The target is an ANR family transcriptional regulator from Salmonella.

Target sequence: MAGTSDYARNTYRCYAVGARRCEQAGEYEKAAVLWFKASERPCKARSRKWAEDRADFCRHAATGRWSKPDERKRV

Starting minibinder sequence: SEEERLVRELARIFLAFANGKISESELERKASAALSKIVRVKDRQGKEADFNAVAQAVVAEIAKKGVSDSELRRLFPDVYDAIHGFIIENDN

Backbone model:
């Protein structure tokens, strides 16, 4: 199936649960994107702050020493 | 402060879990109770609890206990997952 049309729910919770799963799997680049998307959704201040901080953490983790060939972007 | 005491309590709870002294179920119960108290403290002050700051403070308190870097890295997900689980169940 070639359709990549996103069936994704666009709620804070849906993005945050996906982000957590990616983070637990060590897929930090994907997790960072999903945390950022969660932070853009209607949510309480605590939830938004959490998502923003986790996105930042995951971006750094994606560039860290995860034994992958230089995961640091040229940033 | 009472918030600082609750942060130290959270750190002790996570260390107890890491040392096999309490179960995952007991971790969730005790952490939830402490987080609820932090919310109540902040509510009395007319403020919103900043759980990102709480998580960072818990990690810092754990680091003060002389926990090795490898153990601390193992505990980071547990601290953050527990606090996030509380947020999901109570805010959204």
């Amino acid at each position: 199936m070639a359709g990549t049309s996103d069936y994704a729910r666009n709620t804070y919770r849906c993005y945050a649960v996906g982000a957590r799963r990616c983070e637990q799997a060590g897929e930090y680049e994907k997790a960072a994107v999903l945390w950022f998307k969660a932070s853009e959704r209607p949510c309480k201040a605590r939830s938004r702050k959490w998502a923003e901080d986790r996105a930042d953490f995951c971006r750094h983790a994606a560039t860290g020493r995860w034994s992958k060939p230089d995961e640091r972007k040229r940033v | 402060s009472e918030e600082e005491r609750l942060v130290r309590e959270l750190a002790r709870i996570f260390l107890a879990f890491a040392n096999g002294k309490i179960s995952e179920s007991e971790l969730e119960r005790k952490a939830s109770a402490a987080l609820s108290k932090i919310v109540r403290v902040k509510d009395r002050q007319g403020k919103e609890a900043d759980f990102n700051a709480v998580a960072q403070a818990v990690v810092a308190e754990i680091a003060k206990k002389g926990v090795s870097d490898s153990e601390l890295r193992r505990l980071f997900p547990d601290v953050y997952d527990a606090i996030h689980g509380f947020i999901i169940e109570n805010d959204n």

Every structure and binding outcome described here is a computational prediction, not a measurement.

What does P77F do to the starting binder, whose P77 sits in helix 4 without any lasting target contact?

Prediction: The swap is helpful in silico, and this candidate becomes the parent sequence, the basis for further swaps. F77 rests against target E23 and Q24, and binder R73 gains a hydrogen bond to the Q24 backbone, although target R46 loses its contact with binder F51 and its salt bridge with binder D91. The ring may supply useful surface, and removing proline may also steady the helix.

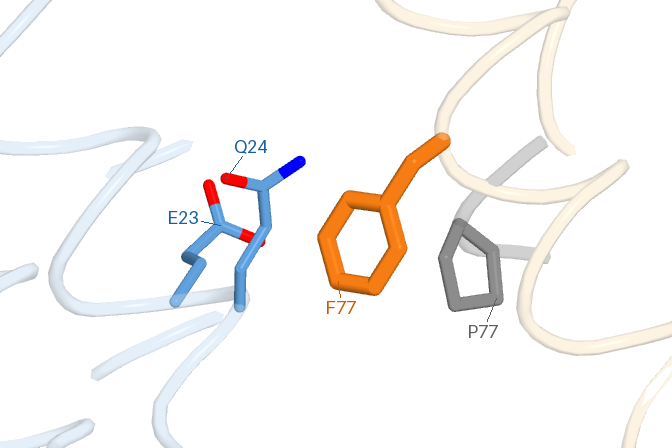
P77F is shown with the old side chain in gray, the new one in orange, and target E23 and Q24 in blue. These views use one predicted model apiece and draw its polar contacts as dashes; the text goes by what most predictions agree on, which may be fewer bonds.

How do D81N, I87E and N92T fare together? In helix 4, binder D81 forms a salt bridge with target R20 and binder I87 lies against target R46 and W50, while the binder's terminal N92 grazes target K44.

Prediction: Predicted affinity is far lower, and the parent sequence stays. The binder can no longer be placed reliably on the target. Losing a salt bridge and putting a charge on a hydrophobic contact are both plausible causes, but their effects cannot be separated.

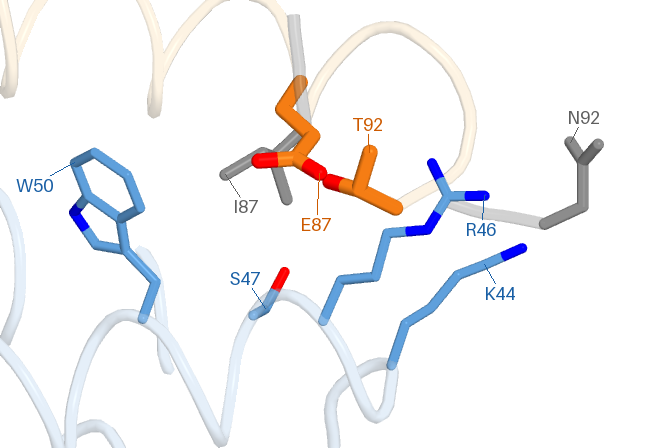
I87E and N92T appear with target K44, R46, S47 and W50.

What follows from V39N, in binder helix 2, where the valine only brushes target R46?

Prediction: This candidate underperforms severely in silico and is dropped. No dependable bound arrangement emerges. So faint a contact hardly explains the loss; perhaps valine supports the binder's own fold in a way that polar asparagine cannot.

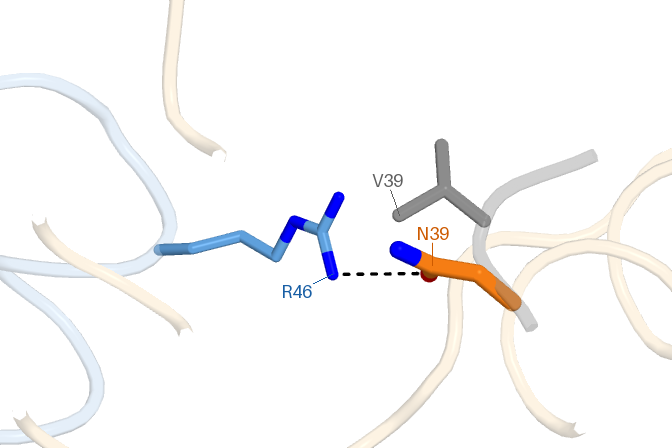
V39N is shown beside target R46.

Does D69E matter, given that binder D69 in helix 4 has no regular partner on the target?

Prediction: Predicted affinity is higher, and E69 joins the parent sequence. It has no regular partner either, but the binder shifts. Binder E48 and F51 settle against target R46, and binder E71 pairs with target R72. Binder D50 moves away from the like-charged target D53, while hydrogen bonds to target Q24 and Y12 disappear. The benefit seems to be indirect.

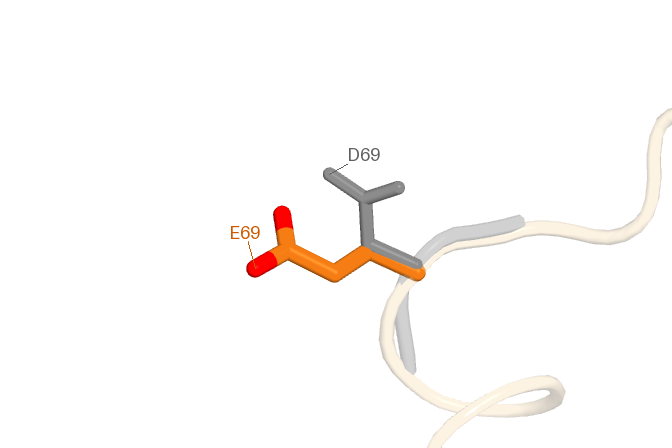
D69E is shown with the old binder laid onto the new pose and no target residue near enough to draw.

What about E89A, where binder E89 in helix 4 forms a salt bridge with target R13?

Prediction: The swap is predicted to be harmful and is not kept here. A89 has no lasting contact, and the binder moves, gaining contacts with target R20 and Y12 but losing others with R46, R72 and S67. The missing charge pair or the repositioning could account for the decline.

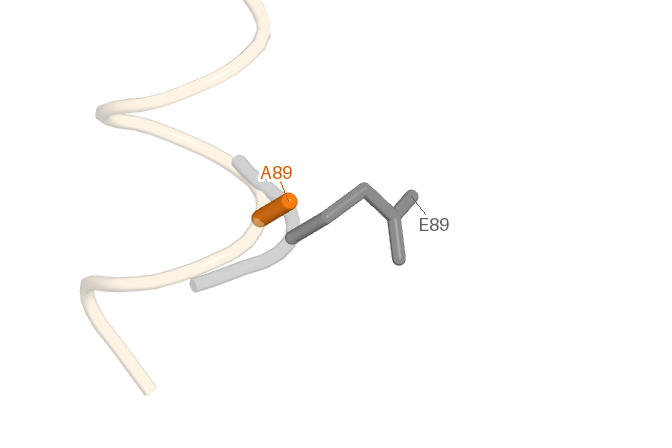
E89A is shown with the old binder overlaid on the new pose and no target residue within drawing range.

How does F51L fare in helix 3, where binder F51 leans on target R46 and W50?

Prediction: It outperforms the parent sequence in silico and is carried forward. L51 keeps both partners, and binder V39 now nestles against target R46. The smaller hydrophobic side chain may let this patch fit together more closely.

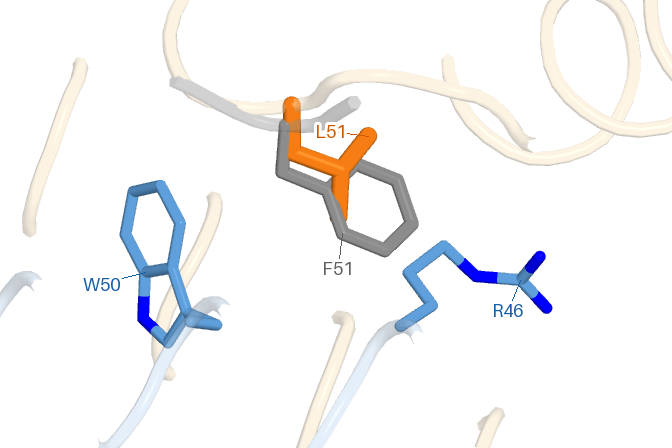
F51L appears with target R46 and W50.

What happens when D43E, H84S and E89A are combined? Binder D43 in helix 2 has no stable contact. In helix 4, binder H84 lies among target R20, E23, W35, W50 and R54, hydrogen bonding to E23 and W50, and binder E89 pairs with target R13.

Prediction: The combination is predicted to be helpful, and all three swaps enter the parent sequence. E43 skims target R46, S84 touches target R20 and W35 and keeps the W50 hydrogen bond, and A89 gives up the salt bridge. Binder I87, N90 and D91 gain contacts with target R46, K44 and Y12, respectively, while some others lapse, including a salt bridge from binder D78 to target R72. Since E89A alone is harmful in an earlier candidate, a roomier fit around serine is a tempting explanation, but no single swap can be credited.

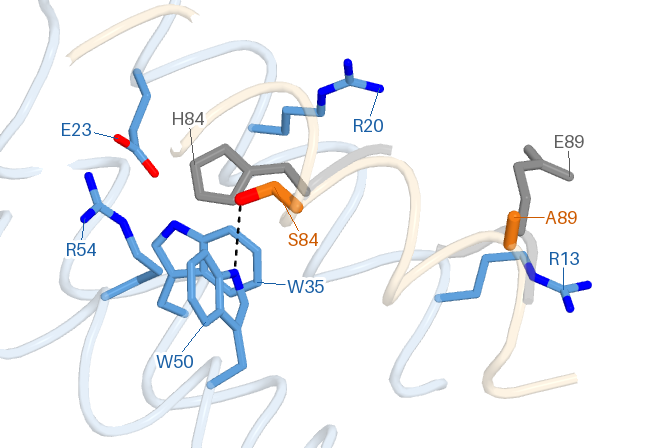
H84S and E89A appear with target R13, R20, E23, W35, W50 and R54.

What is the effect of F76L, where binder F76 in helix 4 sits against target F57?

Prediction: The swap is predicted to be harmless but brings no gain, so the parent sequence stands. L76 makes no persistent contact, suggesting that the meeting of the two rings contributes little.

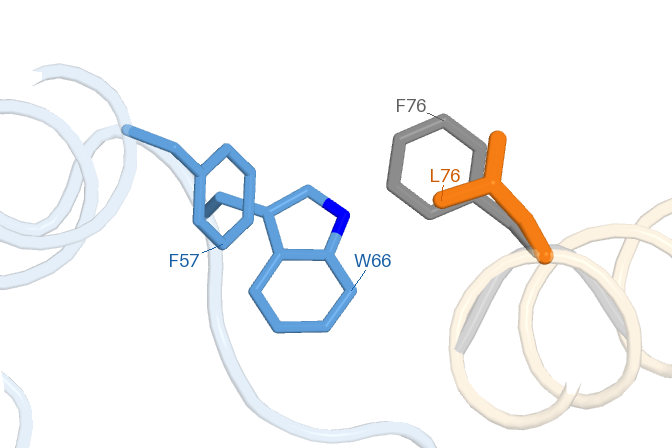
F76L is shown with target F57 and W66.

And Y80A, where binder Y80 in helix 4 rests on target W50 and R54?

Prediction: Predicted affinity is about the same, and Y80 stays. A80 still touches target W50, and binder E48 gains contact with target R46. Target R72 pairs with binder E71 but also nears the like-charged binder R74. Either the large ring is dispensable or these adjustments offset its loss.

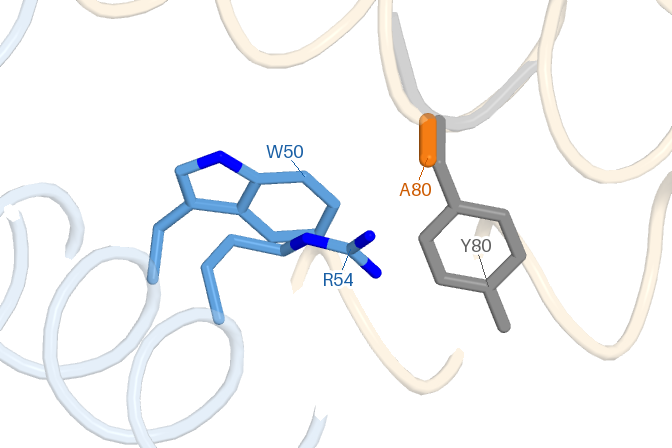
Y80A appears with target W50 and R54.

What does S84E do in helix 4, where binder S84 touches target R20 and W35 and hydrogen bonds to W50?

Prediction: The candidate underperforms in silico and is set aside. E84 contacts all three residues and forms a salt bridge with target R54, but it loses the hydrogen bond and sits near the negative target E23. Binder I87 and D91 lose packing against target R46 and S47, respectively. Repulsion and extra bulk probably outweigh the gains, which include a salt bridge between binder D50 and target K49.

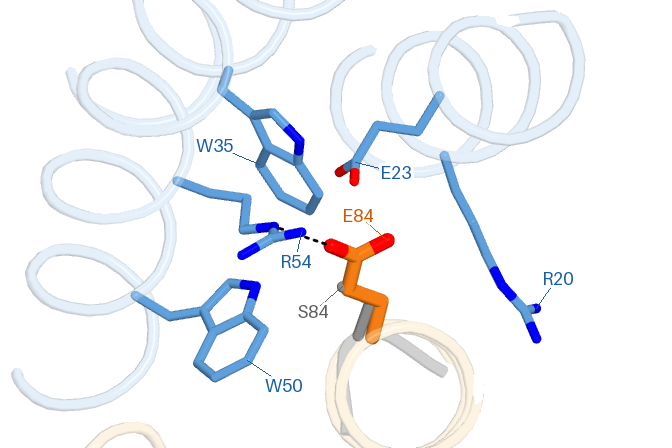
S84E is shown among target R20, E23, W35, W50 and R54.

Does A34V make a difference, given that binder A34 in helix 2 has no consistent target contact?

Prediction: It performs on a par with the parent sequence in silico and is not adopted. V34 also stays clear of the target, and the binder apparently accommodates the branched side chain.

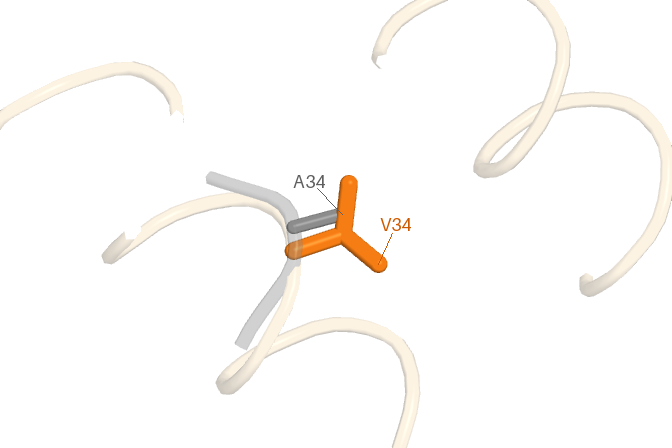
A34V is shown with no target residue close enough to draw.

What comes of E43D, F77P and S84H, which restore three starting residues? Binder E43 in helix 2 grazes target R46. In helix 4, binder F77 meets target E23, Q24 and K68, and binder S84 meets target R20, W35 and W50.

Prediction: The set is predicted to be very harmful and is discarded. No trustworthy placement of the binder remains. Proline may disturb the helix and histidine may crowd its site, but the starting binder docks with both, so the surrounding sequence, now lacking E89, probably matters too.

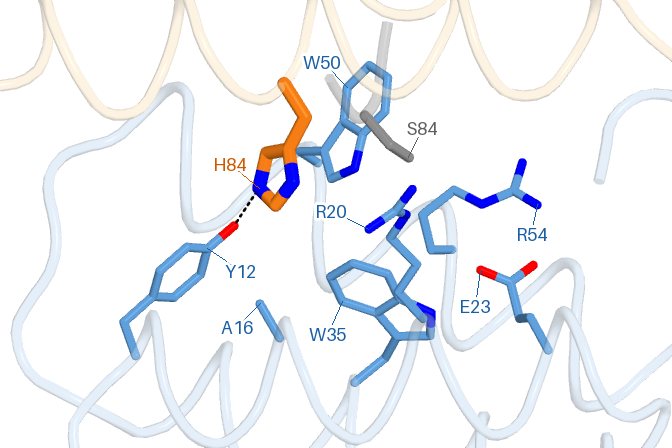
S84H appears with target Y12, A16, R20, E23, W35, W50 and R54.

How do L51F, N52R and F76I work together? In helix 3, binder L51 contacts target R46 and W50, and binder N52 touches target W50 and hydrogen bonds to D53. Binder F76 in helix 4 meets target F57.

Prediction: Predicted affinity hardly moves, and the parent sequence is retained. F51 keeps leucine's partners, R52 leaves target W50 but forms a salt bridge with D53, and I76 loses target F57. Target R46 trades packing with binder V39 and I87 for binder E48. Gains and losses may cancel.

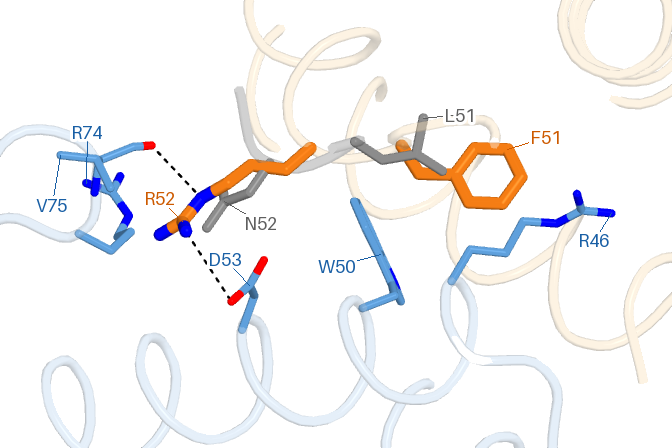
N52R and L51F appear with target R46, W50, D53, R74 and V75.

What about E48D, where E48 in a binder loop forms a salt bridge with target R46?

Prediction: This swap is neutral in silico, and E48 remains. The shorter D48 holds no lasting contact, while binder R73 picks up target W66. The salt bridge may be worth little, as is common for charge pairs exposed to water.

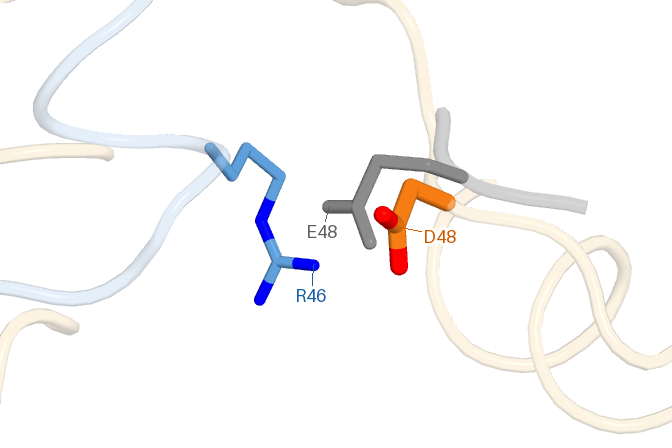
E48D is shown beside target R46.

What results from F77I, A82V and I87V, all in helix 4? Binder F77 lies against target E23, Q24 and K68, binder A82 has no regular partner, and binder I87 contacts target Y12, R46, S47 and W50.

Prediction: The candidate roughly matches the parent sequence in silico and does not replace it. I77 turns to target W66, V82 brushes target R20, and V87 keeps every partner except R46. Positions 77 and 87 seem to accept other hydrophobic residues, at least in this combination.

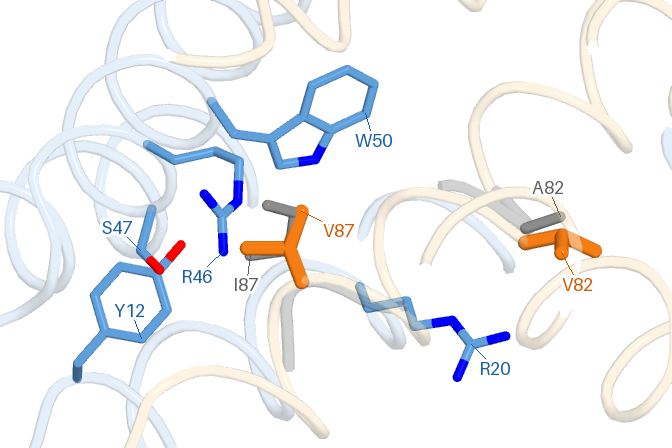
I87V and A82V appear with target Y12, R20, R46, S47 and W50.

How does F76Y fare, adding a hydroxyl to the helix 4 ring that rests on target F57?

Prediction: Predicted affinity is essentially unchanged, so F76 stays. Y76 only skims target F57, again suggesting that little depends on this contact.

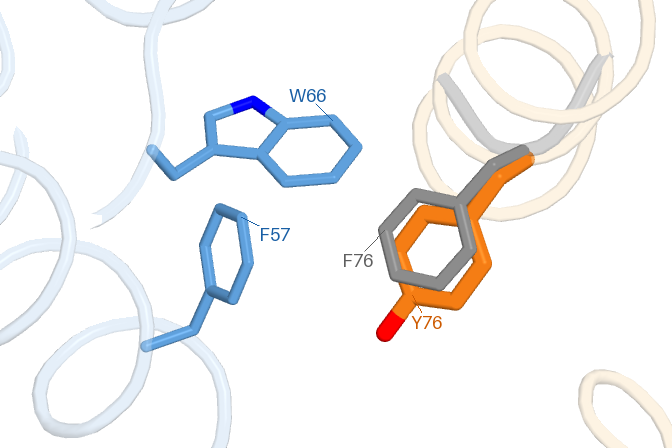
F76Y is shown with target F57 and W66.

What does R73G do in helix 4, where binder R73 hydrogen bonds to the backbone of target S67 and lies against P69?

Prediction: The swap is predicted to be harmless, though it is not carried forward. G73 makes only glancing contact with target W66 and P69. These residues lie in a loop, whose likely mobility may limit the value of holding it.

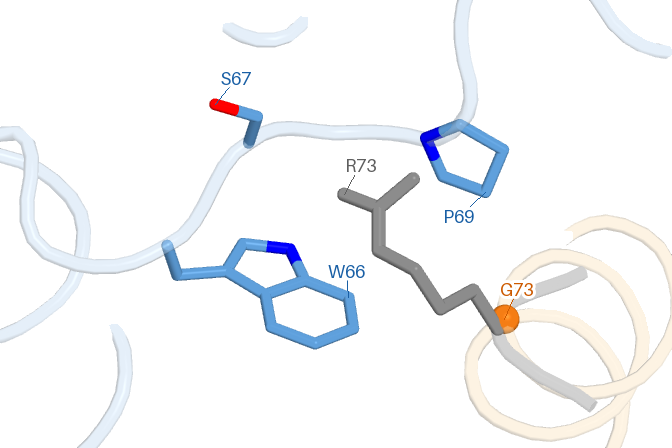
R73G appears with target W66, S67 and P69.

What happens with S84R, replacing the helix 4 serine that touches target R20 and W35 and hydrogen bonds to W50?

Prediction: Predicted affinity is much lower, and the parent sequence keeps S84. R84 contacts those residues and forms a salt bridge with target E23, but it loses the hydrogen bond and brings positive charge close to target R20 and R54. Binder I87 again comes off target R46, and binder D91 off target C43. A site lined with both charges seems to suit neither kind of long, charged side chain.

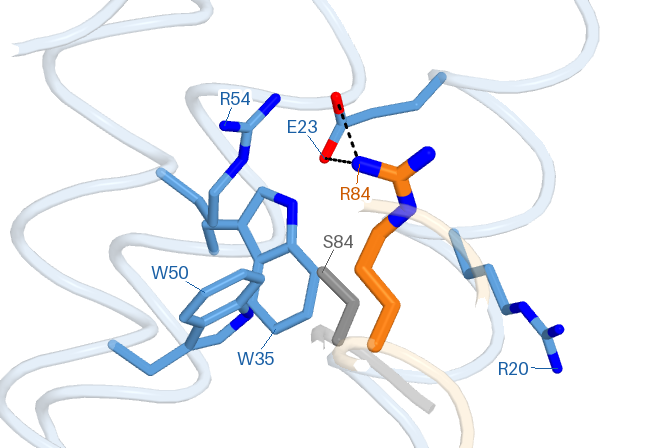
S84R is shown among target R20, E23, W35, W50 and R54.

The best design overall carries D43E, F51L, D69E, P77F, H84S and E89A. It far outperforms the starting binder in silico, and its interface is modelled with confidence.

Final sequence: SEEERLVRELARIFLAFANGKISESELERKASAALSKIVRVKERQGKEADLNAVAQAVVAEIAKKGVSESELRRLFFDVYDAISGFIIANDN

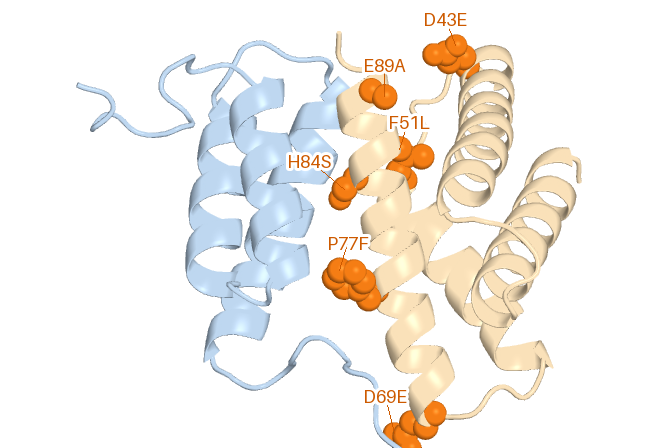
The whole final complex shows the target in pale blue, the binder in pale orange, and side chains that differ from the start as orange spheres.

For this target, the predictions favor a binder whose helices 3 and 4 surround target W50 and neighboring R46 with hydrophobic side chains, here L51, I83 and I87, joined by V39 from helix 2. Binder I88 covers target R13, A16, V17 and R20. Polar contacts complete the interface, although none is tested alone: binder N52 with target D53, binder D81 with target R20 and Q24, and binder N90 and D91 around target K44.

The predictions also favor leucine over phenylalanine as a single swap at binder position 51, a hydrophobic residue over proline at 77, and a small, neutral hydrogen-bonding residue at 84. Glutamate at 69 helps without a direct contact, while positions 34, 48, 73, 76 and 80 tolerate the swaps tried. The changes to avoid are long, charged side chains at 84, asparagine at 39, and the combination that removes the charge at 81 while adding one at 87 and altering 92. Removing the salt bridge from binder E89 to target R13 calls for care, since that is predicted to be harmful alone, even though the best design does without it.